Client: The target is a heavy-metal-associated domain-containing protein from Prolixibacteraceae. The site lies mostly on its helices and neighbouring loops, and the binder is an antibody Fv.

Target sequence: MERVVLKTDLSCPHCIKKVEPILKSEKGVIDYSIDLNHPEKRITISSEEININNLIANIERVGYKAERV

Starting design: VH: QVQLVQSGAEVKKPGASVKVSCKASGYTFTSYNINWVRQATGQGLEWMGWINPDSGRTGYAQKFQGRVTMTRNTSISTAYMELSSLRSEDTAVYYCARGQGFHWALALGYWGQGTTVTVSS VL: QSVLTQPPSVSAAPGQKVTISCSGSSSNLEYFGVSWYQQLPGTAPKLLIYDDDDRPSGIPDRFSGSKSGTSATLGITGLQTGDEADYYCGTFFLSSTVTWVFGGGTKLTVL

Structure prediction before any mutation:
């Protein structure tokens, strides 16, 4: 089980609803948490054989930035 | 104000390629994806793909995989769509479009004027 | 065939109300916000509604949107002859890669 952390530009709880379908559908994502109180607006992902570049690309396609920490 | 200004109409023969440009102004070009949408005469809107101008990442509709290339030049705030191996059914108006807002990239709020591409022998 | 299904046409008289449906699936409308577009003859499309029911600045409140499950609706009240246009729904399509899809379009005739 791998832990991956993304920094993002998610700004509000409404923004979370737009990325959650992507997180829930991405193969290899077991669980995730989103911390909007962190200055970097982090998503912490528990994963198994994740394609992180595909996940970042899908997040970008719906209008948000993500970068592996 | 946000503007997307596209290159002029093109007439091409089957088998050729076309490259349509979309020059953006009135906003930070690298902050929003550019989408490409086409419409044949009397037909509906057909999404072709998008590009992230910051990273250069692209995503294409499956129908156009292998024939379409989307690029950009960030120094002149311009996106490009190139479609190769043209056929008569590629005759359409081609639009570029930008998402509505920072977190509103789910909606296409700003559209170019369209570029007519005619493919005829 | 469009992934998002719309009726091909609707009509109503000036001053009346019309609704336009958009039917999708769990790969699109269930999870993602719908947007609606008006295309007047000879022009580029114009955003009317985003995120199911929000209006951009400058869109009058006689245009409204709603969504329930995999079905979305555009409502237009107080119809005007200038509303005669093609109307499209659009949203993301979720598979291994996120893409965009439009409905097939609905021609509104104002009689």
């Amino acid at each position: 089980m791998e832990r991956v952390v993304l920094k993002t530009d998610l700004s509000c709880p409404h923004c979370i609803k737009k990325v959650e379908p992507i997180l829930k559908s991405e193969k290899g994502v077991i669980d995730y948490s989103i911390d909007l109180n962190h200055p970097e607006k982090r998503i912490t992902i528990s994963s198994e054989e994740i394609n992180i570049n595909n996940l970042i690309a899908n997040i970008e396609r719906v209008g948000y930035k993500a970068e592996r920490v | 104000q946000v503007q997307l200004v596209q290159s002029g109409a093109e007439v091409k023969k089957p088998g050729a390629s076309v490259k349509v440009s979309c020059k953006a102004s009135g906003y930070t070009f690298t902050s929003y994806n550019i989408n490409w949408v086409r419409q044949a005469t009397g037909q509906g809107l057909e999404w072709m793909g998008w590009i992230n101008p910051d990273s250069g990442r692209t995503g294409y509709a499956q129908k156009f995989q292998g024939r379409v290339t989307m690029t950009r030049n960030t120094s002149i705030s311009t996106a490009y769509m190139e479609l190769s191996s043209l056929r008569s059914e590629d005759t359409a108006v081609y639009y570029c479009a930008r998402g509505q807002g920072f977190h509103w990239a789910l909606a296409l709020g700003y559209w170019g004027q369209g570029t007519t591409v005619t493919v005829s022998s | 065939q469009s992934v998002l299904t719309q009726p091909p046409s609707v009509s109503a008289a000036p001053g009346q109300k019309v609704t336009i449906s958009c039917s999708g699936s769990s790969s699109n409308l269930e999870y993602f916000g719908v947007s609606w577009y008006q295309q007047l003859p000879g022009t580029a499309p114009k955003l009317l509604i985003y995120d199911d029911d929000d209006r951009p600045s400058g869109i009058p409140d006689r245009f409204s949107g709603s969504k329930s499950g995999t079905s979305a609706t555009l409502g237009i009240t107080g119809l005007q002859t200038g509303d005669e246009a093609d109307y499209y729904c659009g949203t993301f399509f979720l598979s291994s890669t996120v893409t965009w899809v439009f409905g097939g379009g609905t021609k509104l005739t104002v009689l």

Consultant: Every structure and binding outcome here is predicted, and none is measured. Numbering runs sequentially along each chain. I mark antibody residues as heavy-chain or light-chain; the others are the target's. Each candidate is compared with the baseline, the best design so far.

Client: What does light-chain F32I, in CDR-L1, do?

Consultant: Predicted affinity is lower. The phenylalanine only grazes target Lys18 and Pro21, and the isoleucine version has no reliable pose, so the contacts leave the drop unexplained.

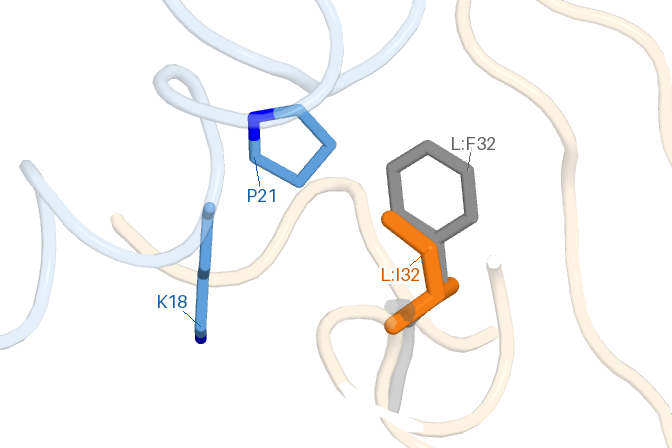
Light-chain F32I laid onto the baseline pose near target Lys18 and Pro21, with the old side chain gray, the new one orange and target residues blue. Throughout, dashed lines are the polar contacts of just the one model drawn; only those that persist from model to model count as bonds in the text.

Client: And heavy-chain F102R together with light-chain D51H?

Consultant: Computed binding goes down, with no dependable pose. Heavy-chain Phe102 in CDR-H3 only brushes Asp9 and Gly63, while light-chain Asp51 in CDR-L2 hydrogen-bonds to His14 and forms a salt bridge with Lys18. Losing that charge pair could matter, but either change may be responsible.

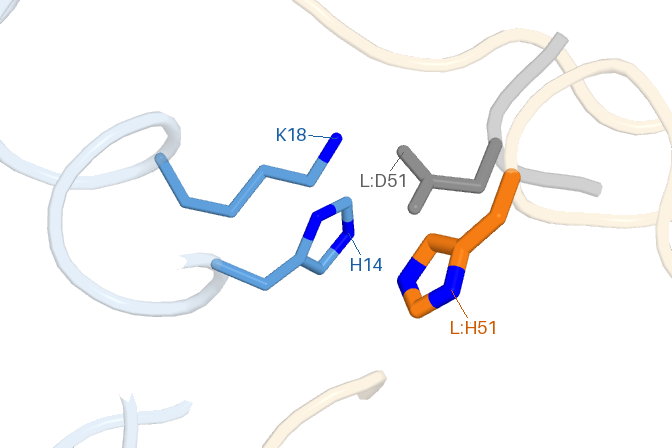
Light-chain D51H with target His14 and Lys18.

Client: What about heavy-chain W104S, in CDR-H3?

Consultant: Predicted affinity is higher, and this becomes the baseline. Serine, like tryptophan, hardly meets Lys18, but neighbouring heavy-chain His103 now lies against Asp9 and hydrogen-bonds to its side chain and backbone. Removing the bulky ring probably lets the loop settle there.

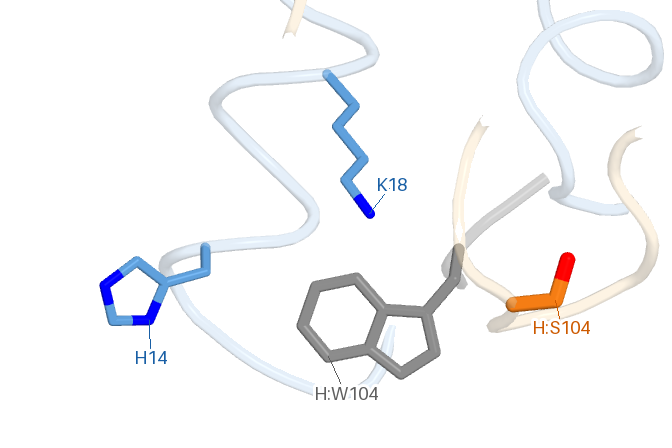
Heavy-chain W104S with target His14 and Lys18.

Client: How does light-chain S96G, in CDR-L3, fare?

Consultant: Computed binding is about level, so the baseline stays. This position hydrogen-bonds to Asn54 and Asn58 through its backbone, which glycine can do too.

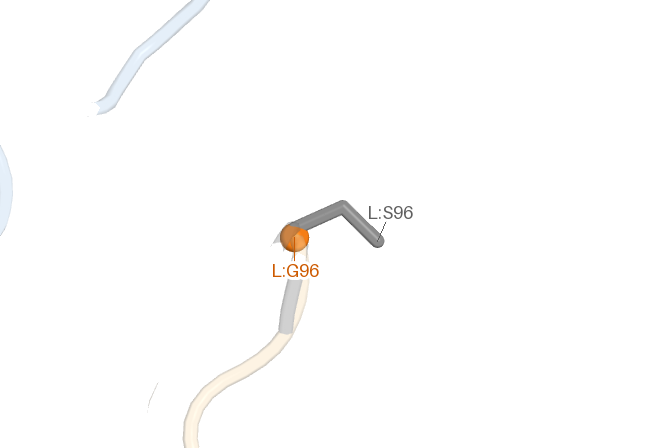
Close-up of light-chain S96G.

Client: And light-chain G33D, in CDR-L1?

Consultant: Predicted affinity hardly moves, and the change is not kept. Glycine has no steady contact, whereas aspartate forms a salt bridge with Lys18. Heavy-chain Ser55 also gains a hydrogen bond to Glu60, but heavy-chain His103 loses its bond to the Asp9 side chain, so the effects may cancel.

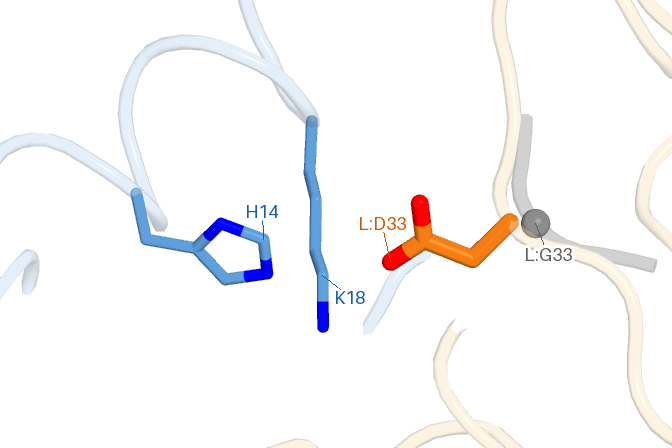
Light-chain G33D with target His14 and Lys18.

Client: What happens with light-chain V98E, in CDR-L3?

Consultant: Computed binding goes down sharply, and no credible pose emerges. Valine nestles against Ile22, Asn58 and Arg61, its backbone hydrogen-bonded to Asn58. Burying a charge in this partly nonpolar spot is probably costly, even with an arginine nearby.

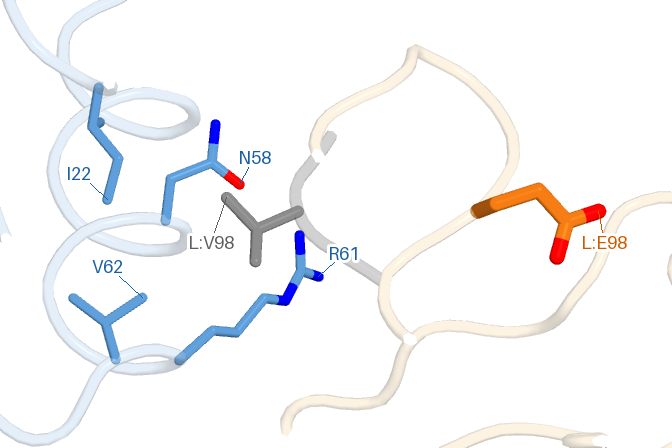
Light-chain V98E laid onto the baseline pose, with target Ile22, Asn58, Arg61 and Val62.

Client: And light-chain V98I?

Consultant: Predicted affinity is lower. Isoleucine keeps valine's contacts, and light-chain Phe32 gains packing against Pro21, but heavy-chain His103 loses its hydrogen bonds to Asp9. The extra bulk may shift how the antibody sits.

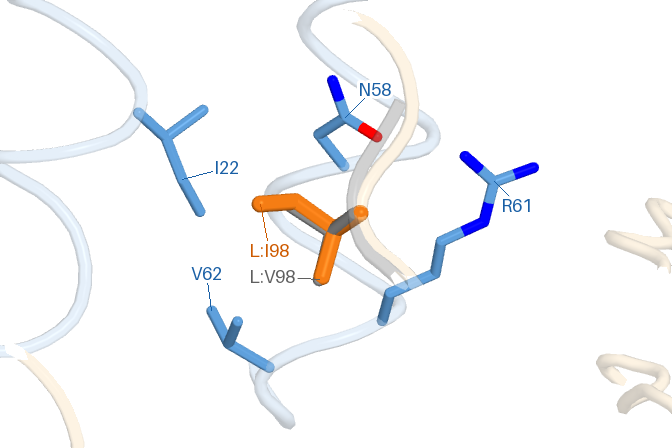
Light-chain V98I with target Ile22, Asn58, Arg61 and Val62.

Client: What does heavy-chain G59Q, in CDR-H2, give?

Consultant: Computed binding goes down. Either residue only skims Arg61, but with glutamine the backbone of heavy-chain Thr58 no longer hydrogen-bonds to that arginine, nor heavy-chain His103 to Asp9. A side chain here seems to disturb the fit.

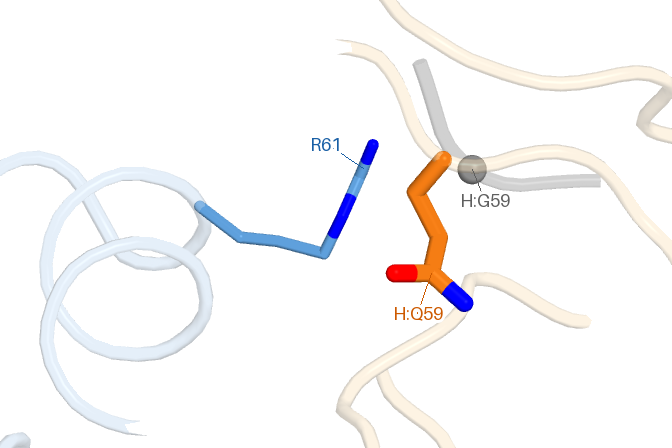
Heavy-chain G59Q with target Arg61.

Client: How about light-chain F32Y?

Consultant: This candidate has lower predicted affinity. Phenylalanine makes only glancing contact with Lys18 and Val62; tyrosine presses against them and hydrogen-bonds to the Lys18 backbone. However, heavy-chain His103 loses its bonds and packing with Asp9, which may outweigh the local gain.

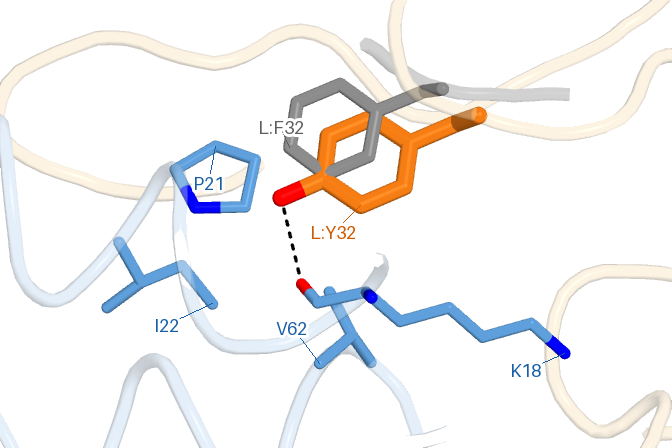
Light-chain F32Y with target Lys18, Pro21, Ile22 and Val62.

Client: And heavy-chain R57L in CDR-H2, with heavy-chain L106F in CDR-H3?

Consultant: Computed binding goes down. Arginine lies against Ala57 and forms a salt bridge with Glu60; its leucine replacement touches both but has no charge. Heavy-chain Phe106 keeps the old contacts with Lys18 and Val62, while light-chain Phe32 gains packing with Pro21 and light-chain Thr97 with Arg61. The missing salt bridge is a plausible cause, though the changes are not separated.

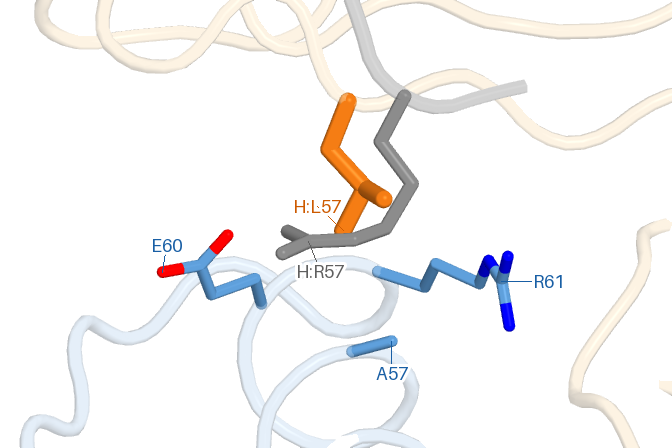
Heavy-chain R57L with target Ala57, Glu60 and Arg61.

Client: What about heavy-chain R57G alone?

Consultant: Predicted affinity is far lower, and the complex cannot be placed with confidence. Glycine offers neither packing for Ala57 nor a charge for Glu60, suggesting that arginine's reach and charge both count.

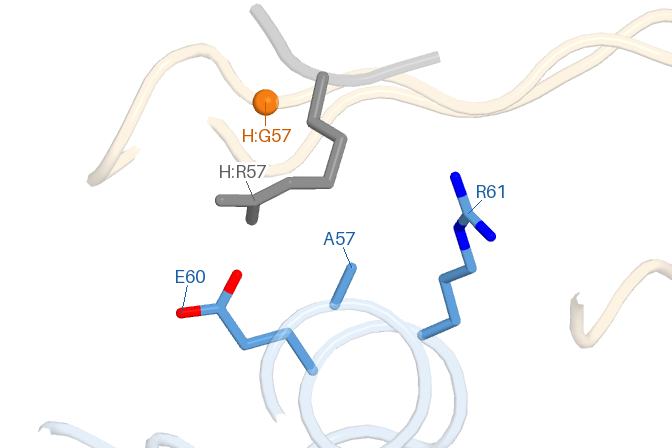
Heavy-chain R57G with target Ala57, Glu60 and Arg61.

Client: How does light-chain L94Y, in CDR-L3, do?

Consultant: Computed binding goes down steeply, leaving no trustworthy pose. Leucine fits against Pro21 and Ile22 on a target helix, where a large, rigid ring may not have room.

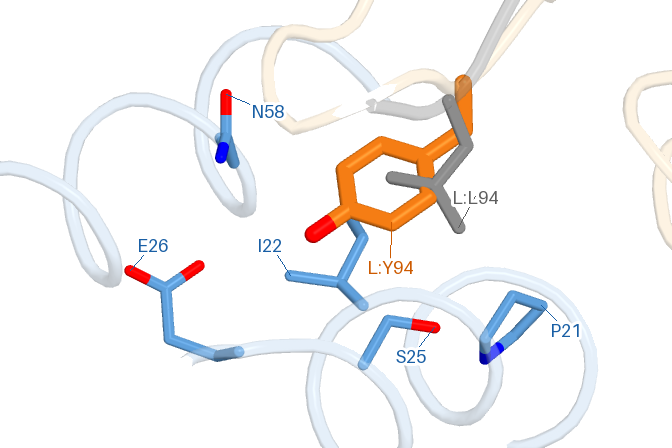
Light-chain L94Y with target Pro21, Ile22, Ser25, Glu26 and Asn58.

Client: And light-chain L94Q?

Consultant: Again predicted affinity is much lower, and the pose is uncertain. Glutamine is nearer leucine in size but polar, a poor match for Pro21 and Ile22. Together these candidates suggest that the patch needs both the shape and the hydrophobicity of leucine.

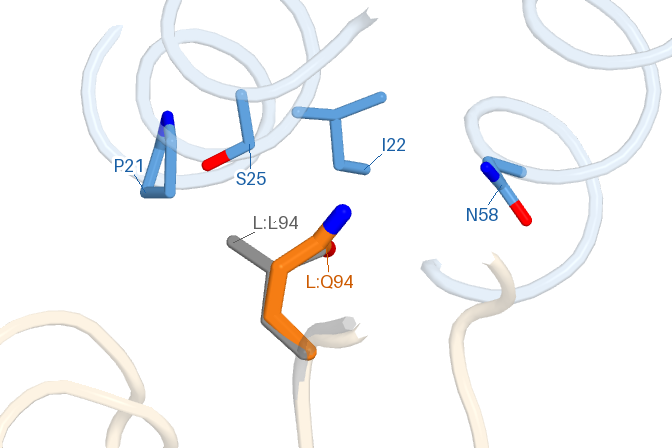
Light-chain L94Q with target Pro21, Ile22, Ser25 and Asn58.

Client: What does heavy-chain L106D do?

Consultant: Computed binding goes up, and the change joins heavy-chain W104S in the baseline. Leucine's packing against Lys18 and Val62 gives way to a salt bridge with Lys18, and heavy-chain Ser55 gains a hydrogen bond to Glu60. A negative charge appears to suit this lysine, although placement seems to matter, since light-chain G33D pairs with it for no net benefit.

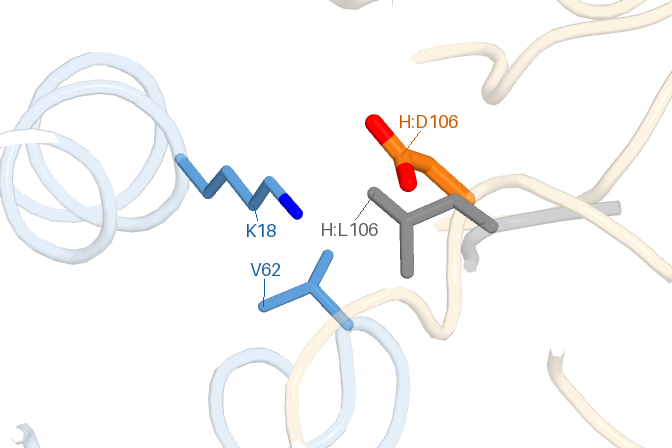
Heavy-chain L106D with target Lys18 and Val62.

Client: And heavy-chain Q100P, in CDR-H3, with light-chain S96G?

Consultant: Predicted affinity is higher, so both enter the baseline. Neither glutamine nor proline steadily touches the target, and glycine retains serine's backbone bonds to Asn54 and Asn58. Heavy-chain Asp106 adds packing against Lys18, while light-chain Asp51 loses its salt bridge there and heavy-chain Asn33 its bond to the Glu60 backbone. These contacts do not clearly explain the gain. Proline may stiffen the loop, and light-chain S96G alone is neutral on an earlier baseline, but no candidate isolates the proline.

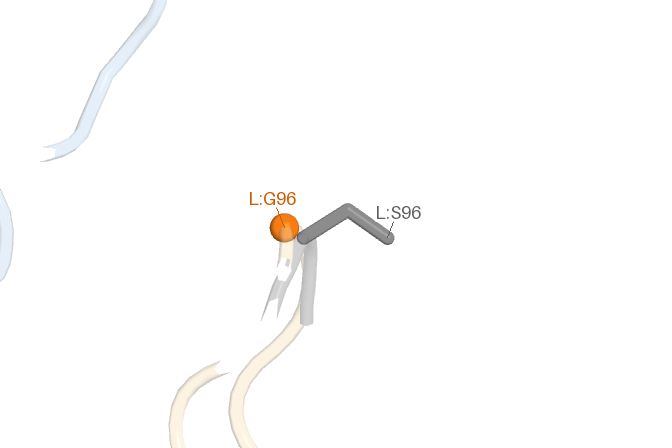
Close-up of light-chain S96G.

Client: What about heavy-chain W50Q, in CDR-H2?

Consultant: Computed binding goes down. Glutamine still touches Arg61, and the backbone of heavy-chain Ser104 gains a hydrogen bond to Lys18. Tryptophan's broad aromatic face is probably the better partner for arginine's flat, charged end.

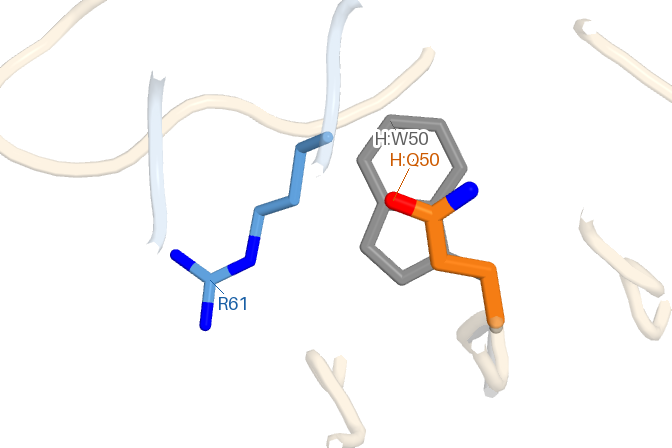
Heavy-chain W50Q with target Arg61.

Client: And light-chain Y31L, in CDR-L1?

Consultant: Predicted affinity is essentially unchanged, and the baseline keeps tyrosine. Either side chain rests on Pro21, so nonpolar contact seems sufficient. Light-chain Leu94 also picks up contact with Ser25.

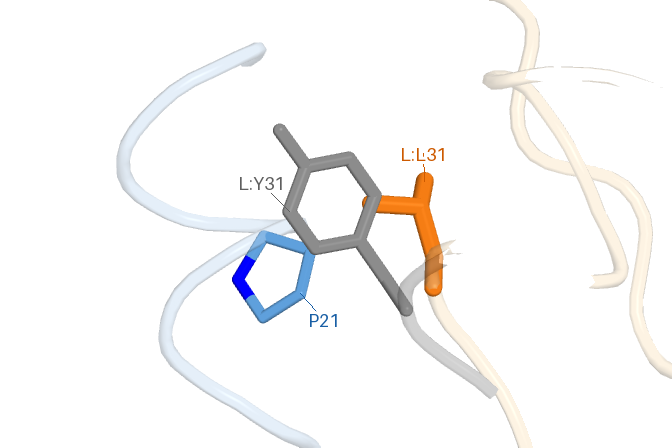
Light-chain Y31L with target Pro21.

Client: How does heavy-chain F102P fare?

Consultant: Computed binding holds roughly steady, so the baseline stands. Phenylalanine by now lies across Glu60, Gly63, Tyr64 and Lys65, whereas proline only brushes Asp9, Gly63 and Tyr64, and heavy-chain His103 loses its bond to the Asp9 backbone. In possible compensation, heavy-chain Asn33 hydrogen-bonds to the backbones of Glu60 and Arg61, and heavy-chain Pro100 meets Gly63.

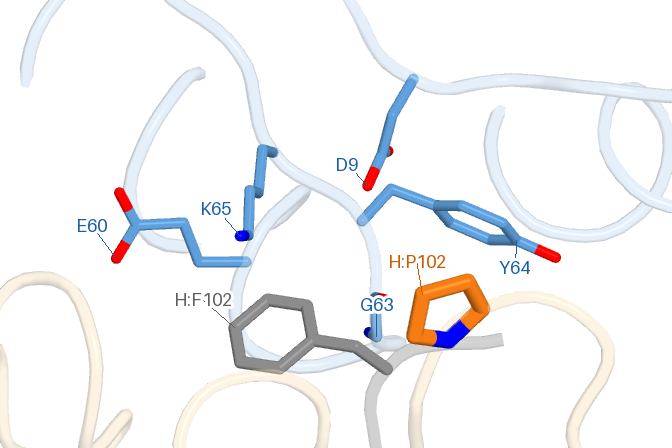
Heavy-chain F102P with target Asp9, Glu60, Gly63, Tyr64 and Lys65.

Client: Which candidate ranks highest overall?

Consultant: The one carrying heavy-chain Q100P, W104S and L106D with light-chain S96G. Its predicted affinity is far higher than the starting design's, and its interface is modelled with moderate confidence.

Its sequence: VH: QVQLVQSGAEVKKPGASVKVSCKASGYTFTSYNINWVRQATGQGLEWMGWINPDSGRTGYAQKFQGRVTMTRNTSISTAYMELSSLRSEDTAVYYCARGPGFHSADALGYWGQGTTVTVSS VL: QSVLTQPPSVSAAPGQKVTISCSGSSSNLEYFGVSWYQQLPGTAPKLLIYDDDDRPSGIPDRFSGSKSGTSATLGITGLQTGDEADYYCGTFFLSGTVTWVFGGGTKLTVL

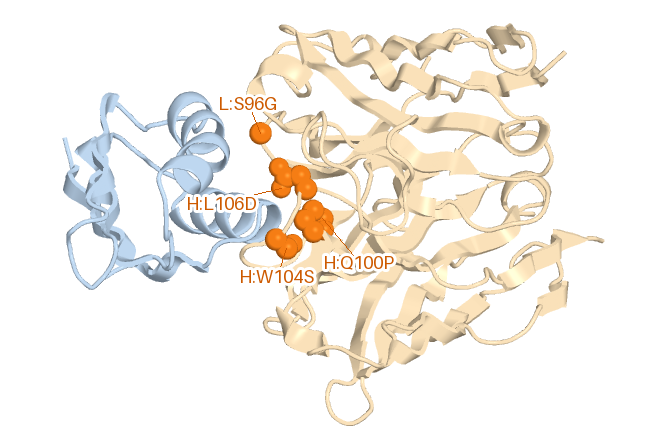
The whole final complex, with the target pale blue, the binder pale orange and side chains that differ from the start as orange spheres.

Client: So what does this target want from a binder?

Consultant: The predictions favor closely fitting aliphatic side chains on the helical patch around Pro21, Ile22 and Val62, supplied by light-chain Leu94 and Val98. Nearby, they prefer phenylalanine at light-chain 32, accept tyrosine or leucine at light-chain 31, and allow serine or glycine at light-chain 96, where the backbone does the bonding.

For the target's charged residues, they favor heavy-chain Arg57 opposite Glu60, heavy-chain Asp106 opposite Lys18 and aromatic heavy-chain Trp50 against Arg61. Small residues do best at heavy-chain 59 and 104, apparently helping heavy-chain His103 reach Asp9; in the final design it also contacts Ser11, Gly63 and Tyr64. Proline at heavy-chain 100 may support that loop.

The predictions argue against added bulk or polarity at light-chain 94 and 98, against removing the heavy-chain Arg57 side chain, and against local gains that pull heavy-chain His103 away from Asp9.